# Designing an antibody Fv against a polyketide cyclase

The target is a polyketide cyclase from an Actinomycetota bacterium, possibly a single domain of it: MEYETSVDIQAHPELVWRVLMDIVAWPKWTDSVTWLARVEDKPLAEGSEVQIKQPKLKAAVWTVSALVPARSFSWTNSGAGVTTEVDHELVPTTSGTTVTLRVRQSGALAGISGFIGGSATRRSIEEQAAGLLAHCESEPDAEADSNRV

The starting Fv, with its heavy chain (HC) and light chain (LC) each numbered sequentially, is: VH: DVQLQESGPSLVKPSQTLSLTCSVTGDSVTDDTWSWIRKFPGNRLEYMGFVSFNGNTFYNPSLKSRISITRDTSKNQYYLDLNSVTTEDTATYYCANYPPVYWGQGTLVTVSA VL: DIVLTQSPATLSVTPGNSVSLSCRASQSVKIRFHWYQQKSHESPRLLIKYADKLLSGIPSRFSGSGSGTDFTLSINSVETEDFGMYFCQQSTSDLKTFGGGTKLEIK

The two are predicted to dock like this:
């Protein structure tokens, strides 16, 4: 199963990237995440683990599989014969940034979890994309810097 | 809807262990990270610690030699044990999820001889 | 530990008037800062997360502002149901800490 959604944000890629990298603050701009937590207090990098709780879903550990500053990052969760990958891609535009979120599920039992590619999964990443847009466009660059941990 | 309810004794003698149970409904105890928080007389709140969805624990350093947080997945419950209590441990005890967002009703525990 | 200092300790207000509650952190918590309400005989309720994001179902007369070390909870046109305790909380790490509370009471 694969699904993607995109939003056009009137903000520089560097601002959008800073918002994305402040991952424990994601619940401010998206209701699809109840909480996120890090075990280590280091910048996010390949191999970093993030604990994520979504409404009505099991809390799980997601591992960063790829990260290219201000361009993209990806993370994965594996369990019960299914691997879920979520990609976040930033592309500069003349008026700001296009952000694309992609979800892909694979593995021996991916077909059994066909509802993961259904309305619930699509709604979650659409809410995240819309929330990211609204948050980034409401923050001046200097004020956004002062709101970071 | 996630609901949490504390249960246990309302009176504990000094030097004993305070043991409380939180019953969780609307979510599995293995599906979130679960906290204990207490409110002292005078309205001071203290975060005591948590047991995570993967079984790891965090304890407030001020309590770490006395506190234990455990869970029982078959009963969908998690527990607080606080050893060697004194009258200064008199408080209302709350169970809650990690942030917290969902709170139990709270249970007053008085420590006195 | 990050110490949160709330002021005033008690705030008396006539329904219909507006109030502001203050909370100051001993070091920057950026926006990892939250407000709770606790009415008599109830558990705490999360009102505002991440300094200024109002939770669903909370009346729009509540608002939050601030970042770093100084934070404000504002209630525009206080209603009788708003009386009770208000606590601030920071979540920069696993060791969460709370302010000492502000009691909002009828004048």

Every structure and binding outcome here comes from computation rather than measurement.

## CDR-H2, CDR-H3 and the light-chain contacts

Problem 1. Should HC F53V be considered a predicted gain of binding over the starting design, our first reference?

Solution. No, predicted binding falls sharply. HC F53, in CDR-H2, lies against target W35, Q51, A59, A60 and V61, a largely nonpolar patch. The variant cannot be placed reliably on the target, probably because valine is too small to cover that surface.

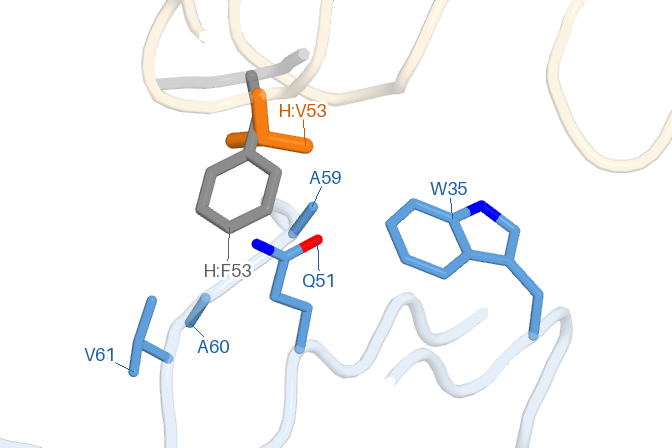
HC F53V is overlaid on the reference pose near target W35, Q51 and A59–V61, with the old side chain gray, the new one orange and target residues blue. Each close-up shows one of several predicted models, with close polar atoms joined by dashes; only those that persist from model to model count as bonds in the text.

Problem 2. Is HC P99S predicted to bind more tightly or more loosely than the reference?

Solution. Neither; it is predicted to bind about as well. The CDR-H3 proline rests on target W35, whereas serine only grazes T34 and W35. LC K53 also stops packing against target K28. Neither contact appears essential, and the reference stays unchanged.

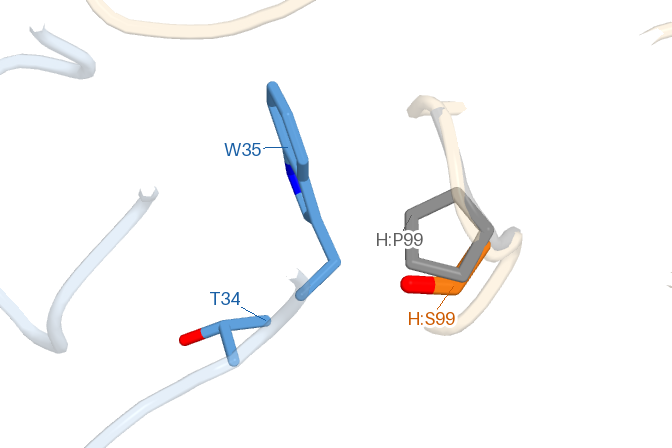
HC P99S is shown with target T34 and W35.

Problem 3. Is HC D31N + HC Y98D + HC P99R + LC Y50T tolerated without loss of predicted affinity?

Solution. No, much of the predicted affinity is lost, and no dependable pose emerges. In the reference, HC D31 touches target K58 and hydrogen-bonds through backbone to K53 and A59. HC Y98 packs against target W35 and A37. LC Y50 covers the target's helical A25, P27 and K28 and hydrogen-bonds to the V24 backbone. Removing both aromatic rings is plausibly costly, but no single mutation can be blamed.

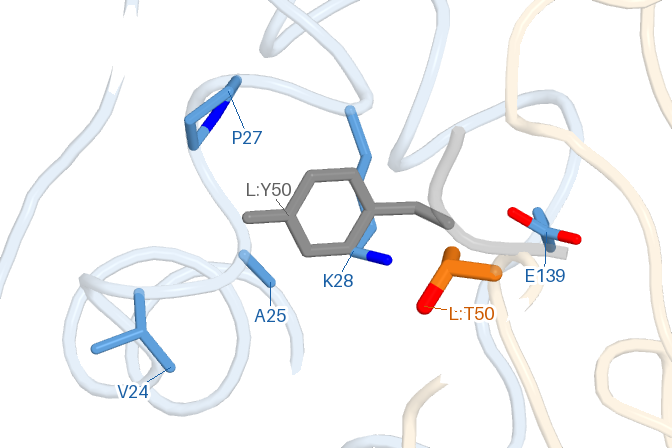
LC Y50T is shown with target V24, A25, P27, K28 and E139.

Problem 4. Does LC R32K count as a gain in modelled binding?

Solution. No, modelled binding drops steeply. The CDR-L1 arginine packs against target V24, while the lysine variant has no credible pose. Lysine keeps the positive charge, and this modest contact does not explain so large an effect.

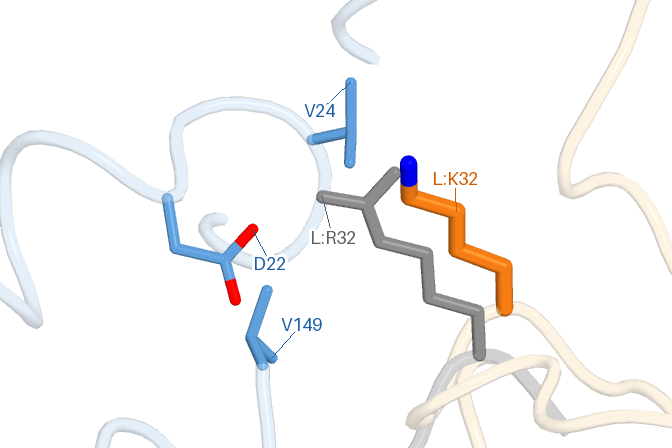
LC R32K is shown with target D22, V24 and V149.

Problem 5. Is HC D31W + HC F53L + LC K30M + LC K49E expected to bind more tightly or more loosely than the reference?

Solution. Far more loosely, by prediction, with no trustworthy pose. LC K49, a framework residue, forms a salt bridge with target D31 and a hydrogen bond to the P27 backbone, so glutamate could turn attraction into repulsion. The variant also loses the HC F53 ring and puts a bulky tryptophan where HC D31 meets the target backbone. LC K30 has no stable contact to lose. The individual effects cannot be separated.

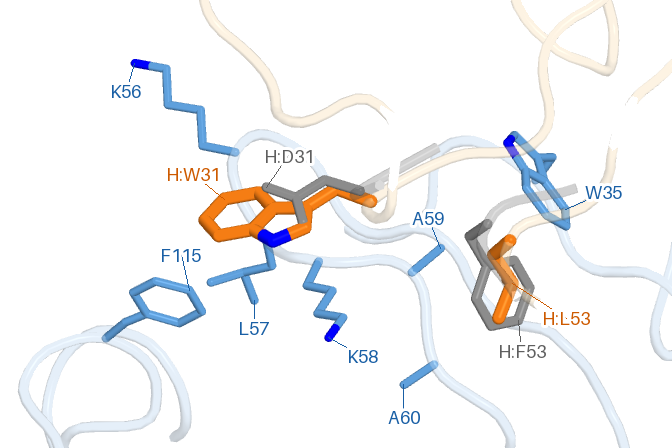
HC F53L and HC D31W are shown with target W35, K56–A60 and F115.

## CDR-H1 and its neighbours

Problem 6. Is predicted affinity preserved in HC D31A + HC D32W + HC Y98I + HC P99S?

Solution. No, predicted affinity falls heavily, and the complex cannot be modelled with confidence. HC D32 normally hydrogen-bonds to target W35 and leans on K53, and tryptophan cannot accept a hydrogen bond as aspartate does. Isoleucine also removes the HC Y98 ring from target W35 and A37. HC P99S was neutral alone, so suspicion falls on the other mutations.

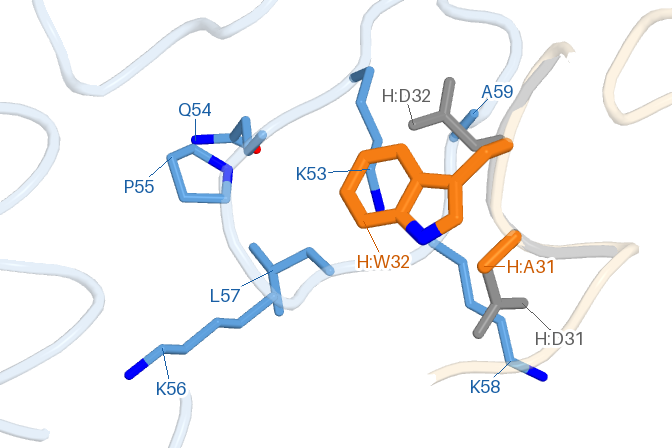
HC D32W and HC D31A are overlaid on the reference pose beside target K53–A59.

Problem 7. Should HC D27Q be considered a predicted gain-of-binding variant?

Solution. No, it shows a large predicted loss and no reliable pose. HC D27, in CDR-H1, makes a salt bridge with target K53, which neutral glutamine cannot form. That may contribute in this reference, though it does not prove the bridge is needed in every design.

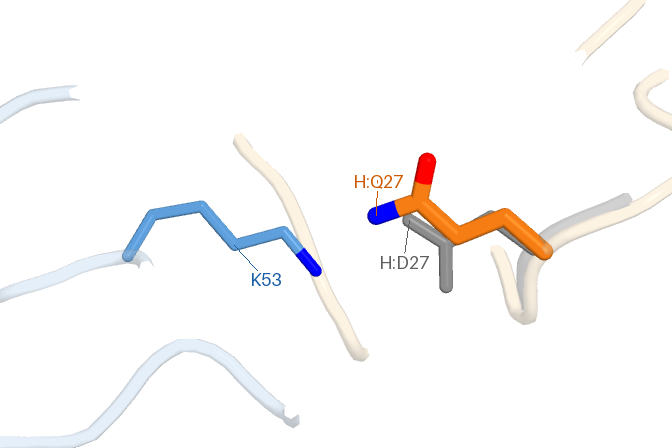
HC D27Q is overlaid on the reference pose next to target K53.

Problem 8. Does HC D27Y + HC N54S + LC I31V + LC R32K tighten or loosen computed binding?

Solution. It loosens computed binding greatly, leaving the pose uncertain. Tyrosine removes the charge that HC D27 offers target K53, and LC R32K was already unfavorable alone. HC N54 has no consistent contact and LC I31 only brushes target A25 and K28, but the trial cannot show whether those mutations are harmless.

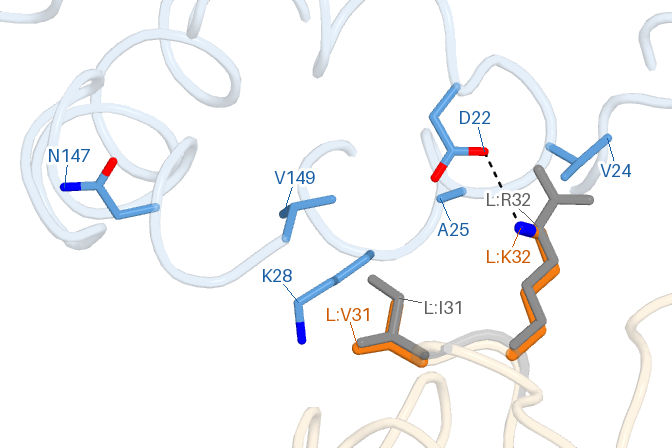
LC R32K and LC I31V are shown with target D22, V24, A25, K28, N147 and V149.

## The heavy-chain loops and CDR-L1

Problem 9. Is HC N54F tolerated without loss of predicted affinity?

Solution. No, the predicted loss is large, and no convincing pose is found. HC N54 makes no lasting contact with the target, so lost contacts do not explain this. A bulky ring next to HC F53 might crowd or reshape CDR-H2.

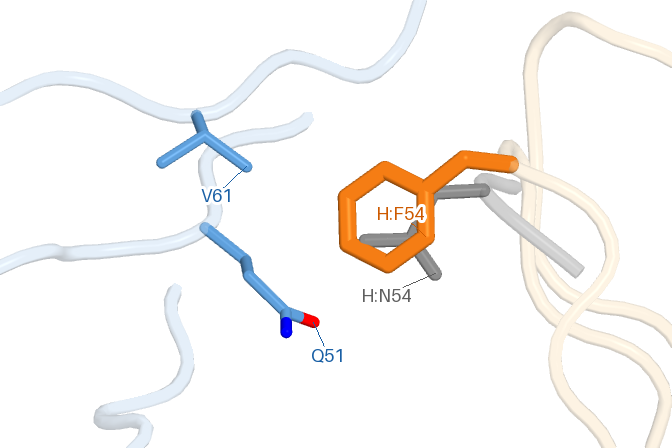
HC N54F is shown with target Q51 and V61.

Problem 10. Is HC F53N a gain-of-binding variant in the predictions?

Solution. No, it loses much of its predicted binding and has no settled pose. Asparagine is small and polar, presumably a poor substitute for the ring against target W35, A59, A60 and V61.

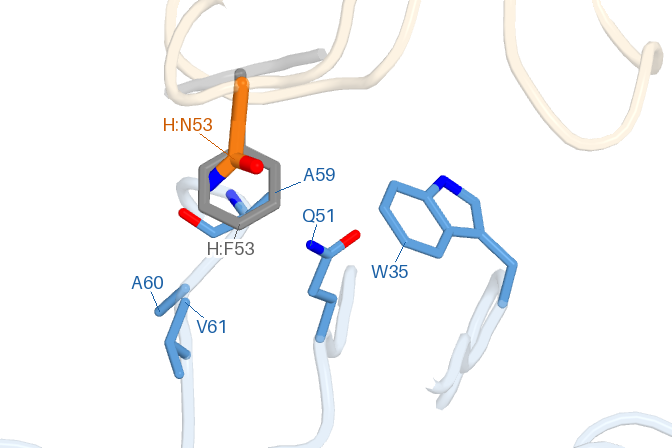
HC F53N is overlaid on the reference pose among target W35, Q51 and A59–V61.

Problem 11. Is HC D31S + HC T33N + HC P99D + LC R32V predicted to bind more tightly or more loosely than the reference?

Solution. More tightly, by prediction, and this variant becomes the reference. HC S31 keeps the aspartate's contacts with target K53, K58 and A59, as suits a site that relies on backbone bonding. HC N33 packs against target W35 as threonine did. HC D99 only skims target T34 and W35, and LC V32 makes only faint contact with target V24.

Elsewhere, LC K53 gains a salt bridge with target D31 and takes over the hydrogen bond to the P27 backbone from LC K49. Target K53 loses its salt bridge with HC D27 and its packing with HC D32, so that bridge is dispensable here. The new light-chain bonds may account for the gain, but no one mutation can be credited.

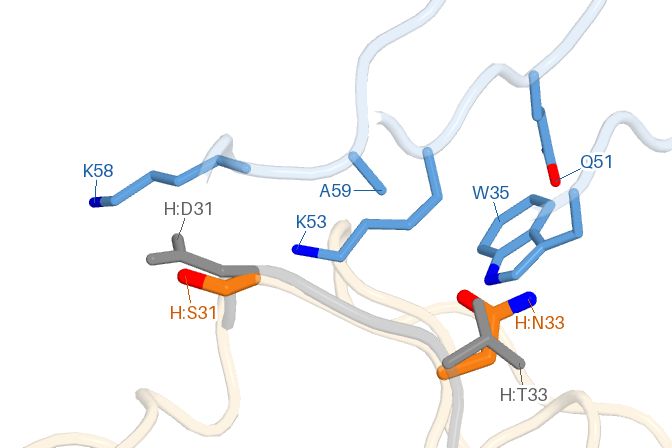
HC D31S and HC T33N are shown with target W35, Q51, K53, K58 and A59.

Problem 12. Is HC D32Y + HC N54F + HC D99R + LC Y50H tolerated without loss of modelled affinity?

Solution. No, modelled affinity drops sharply, with no dependable pose. The mutations replace the aspartate that bonds to target W35, reverse the charge at HC 99, and put a smaller ring where LC Y50 covers target A25, P27 and K28. HC N54F, at a position now grazing target V61, was damaging alone in the starting design and could suffice.

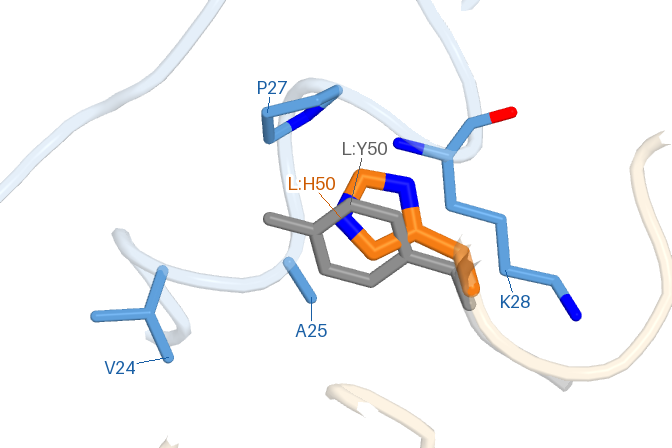
LC Y50H is overlaid on the reference pose beside target V24, A25, P27 and K28.

Problem 13. Should LC I31Y be considered a predicted gain-of-binding variant?

Solution. Yes, it gains predicted binding and is carried forward as the reference. The CDR-L1 isoleucine packs against target A25 and K28. Tyrosine keeps K28 and reaches H135 on another helical stretch, while LC V32 settles against target V24 and A25. Hydrogen bonds from HC S31 to target K53 and from LC Y50 to target V24 disappear, so the broader packing seems to outweigh them.

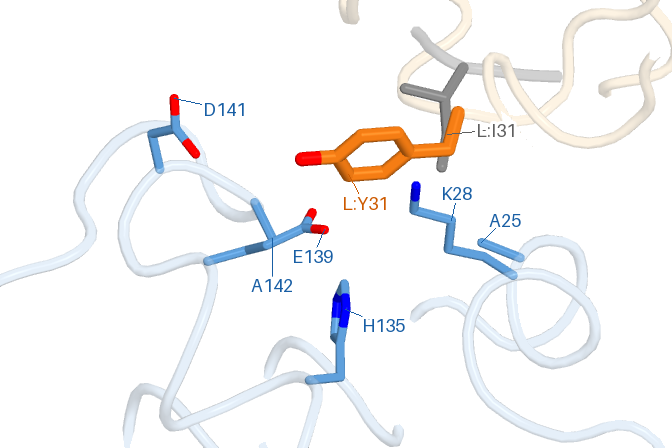
LC I31Y is shown with target A25, K28, H135, E139, D141 and A142.

## The heavy chain against the target's strands

Problem 14. Is HC F53Y expected to bind more tightly or more loosely than the reference?

Solution. It is expected to bind more loosely. Phenylalanine now packs against target Q51, A59, A60 and V61, and tyrosine retains all but V61. The ring probably explains why the loss is milder than with valine or asparagine, while the added hydroxyl may shift it off V61.

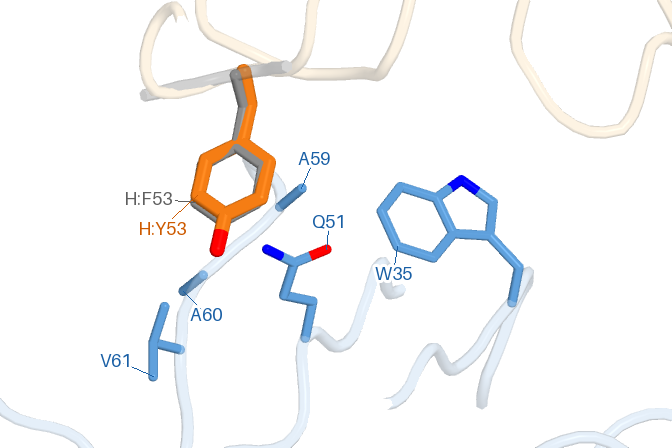
HC F53Y is shown with target W35, Q51 and A59–V61.

Problem 15. Is HC F53K tolerated without loss of predicted affinity?

Solution. No, predicted affinity falls steeply, and the pose becomes unreliable. A flexible, charged lysine likely suits target A59, A60 and V61 much less than a flat, nonpolar ring does.

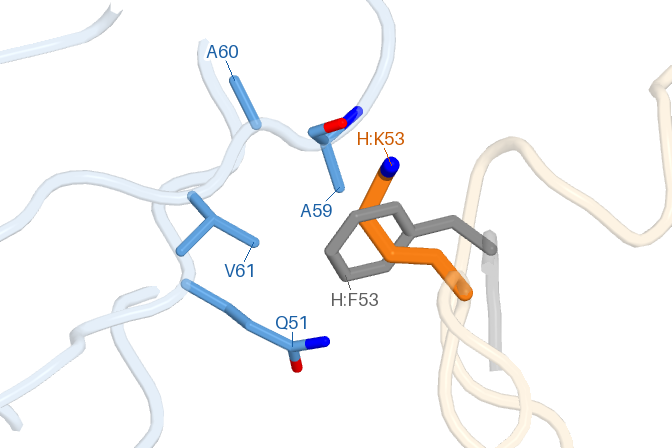
HC F53K is shown with target Q51 and A59–V61.

Problem 16. Does HC S31L + HC N33P + HC Y98S + LC D52Y count as a gain in computed binding?

Solution. No, the computed loss is large, with no credible pose. Leucine adds bulk where HC S31 meets target K58 and A59, proline may distort CDR-H1 beside target W35, and serine removes the HC Y98 ring. LC D52Y gives up a salt bridge with target K28, though it also removes a negative charge near target E139. Any of these could contribute.

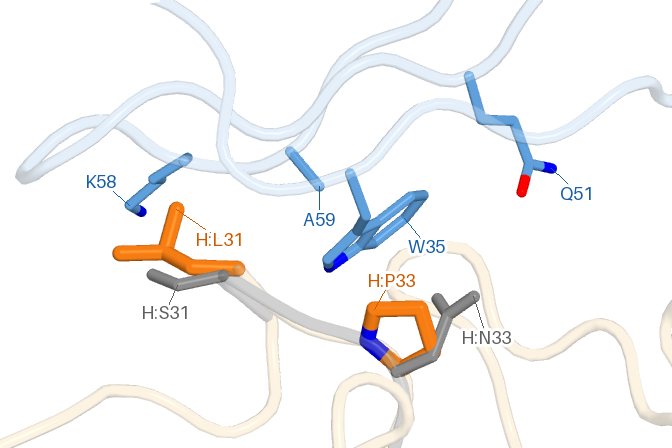
HC S31L and HC N33P are overlaid on the reference pose near target W35, Q51, K58 and A59.

Problem 17. Is HC N33Y predicted to bind more tightly or more loosely than the reference?

Solution. Far more loosely, the prediction says. Like asparagine, tyrosine packs against target W35, and it adds a hydrogen bond to Q51. HC D27 and HC D32 regain their contacts with target K53, and LC Y31 bonds to target D22. However, HC Y98 leaves target A37, and LC V32 leaves V24 and A25. The larger ring may shift the Fv at the expense of packing, though the contacts alone do not explain the size of the loss.

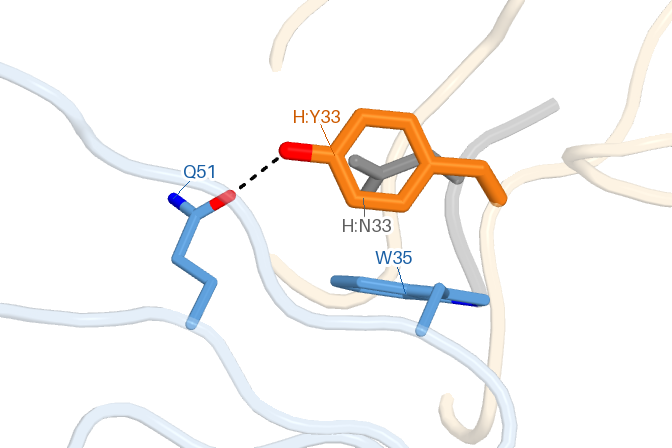
HC N33Y is shown with target W35 and Q51.

## What this target wants from a binder

The best design carries HC D31S + HC T33N + HC P99D + LC I31Y + LC R32V, from trials 11 and 13. It has a confidently modelled interface and is predicted to bind far better than the start.

Its sequence is: VH: DVQLQESGPSLVKPSQTLSLTCSVTGDSVTSDNWSWIRKFPGNRLEYMGFVSFNGNTFYNPSLKSRISITRDTSKNQYYLDLNSVTTEDTATYYCANYDPVYWGQGTLVTVSA VL: DIVLTQSPATLSVTPGNSVSLSCRASQSVKYVFHWYQQKSHESPRLLIKYADKLLSGIPSRFSGSGSGTDFTLSINSVETEDFGMYFCQQSTSDLKTFGGGTKLEIK

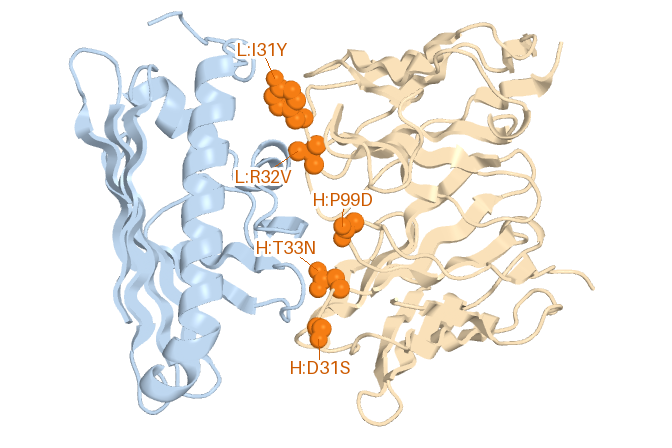
The final complex is shown with the target pale blue, the binder pale orange and side chains that differ from the start as orange spheres.

On the heavy chain, the predictions favor phenylalanine at HC 53, against target Q51 and A59–V61. Around target W35, they favor a compact threonine or asparagine at HC 33, alongside HC D32 as a hydrogen-bond partner and the ring of HC Y98. Serine at HC 31 suits the backbone pairing with target A59, and HC 99 accommodates proline, serine or aspartate.

On the light chain, they favor tyrosine at LC 31, reaching target K28 and H135, with LC V32 against V24 and A25 and LC Y50 over P27 and K28. Complementary charges complete this side: LC D52 pairs with target K28, and LC K53 with target D31. Support for HC D32, HC Y98, LC Y50 and these charged residues is less direct, since none was mutated alone.

The predictions argue against replacing HC F53, even with tyrosine, and against tyrosine at HC 33 or phenylalanine at HC 54. In the starting design, they also disfavor LC R32K and HC D27Q. Extra polar bonds do not guarantee better predicted binding, especially when they come at the cost of packing.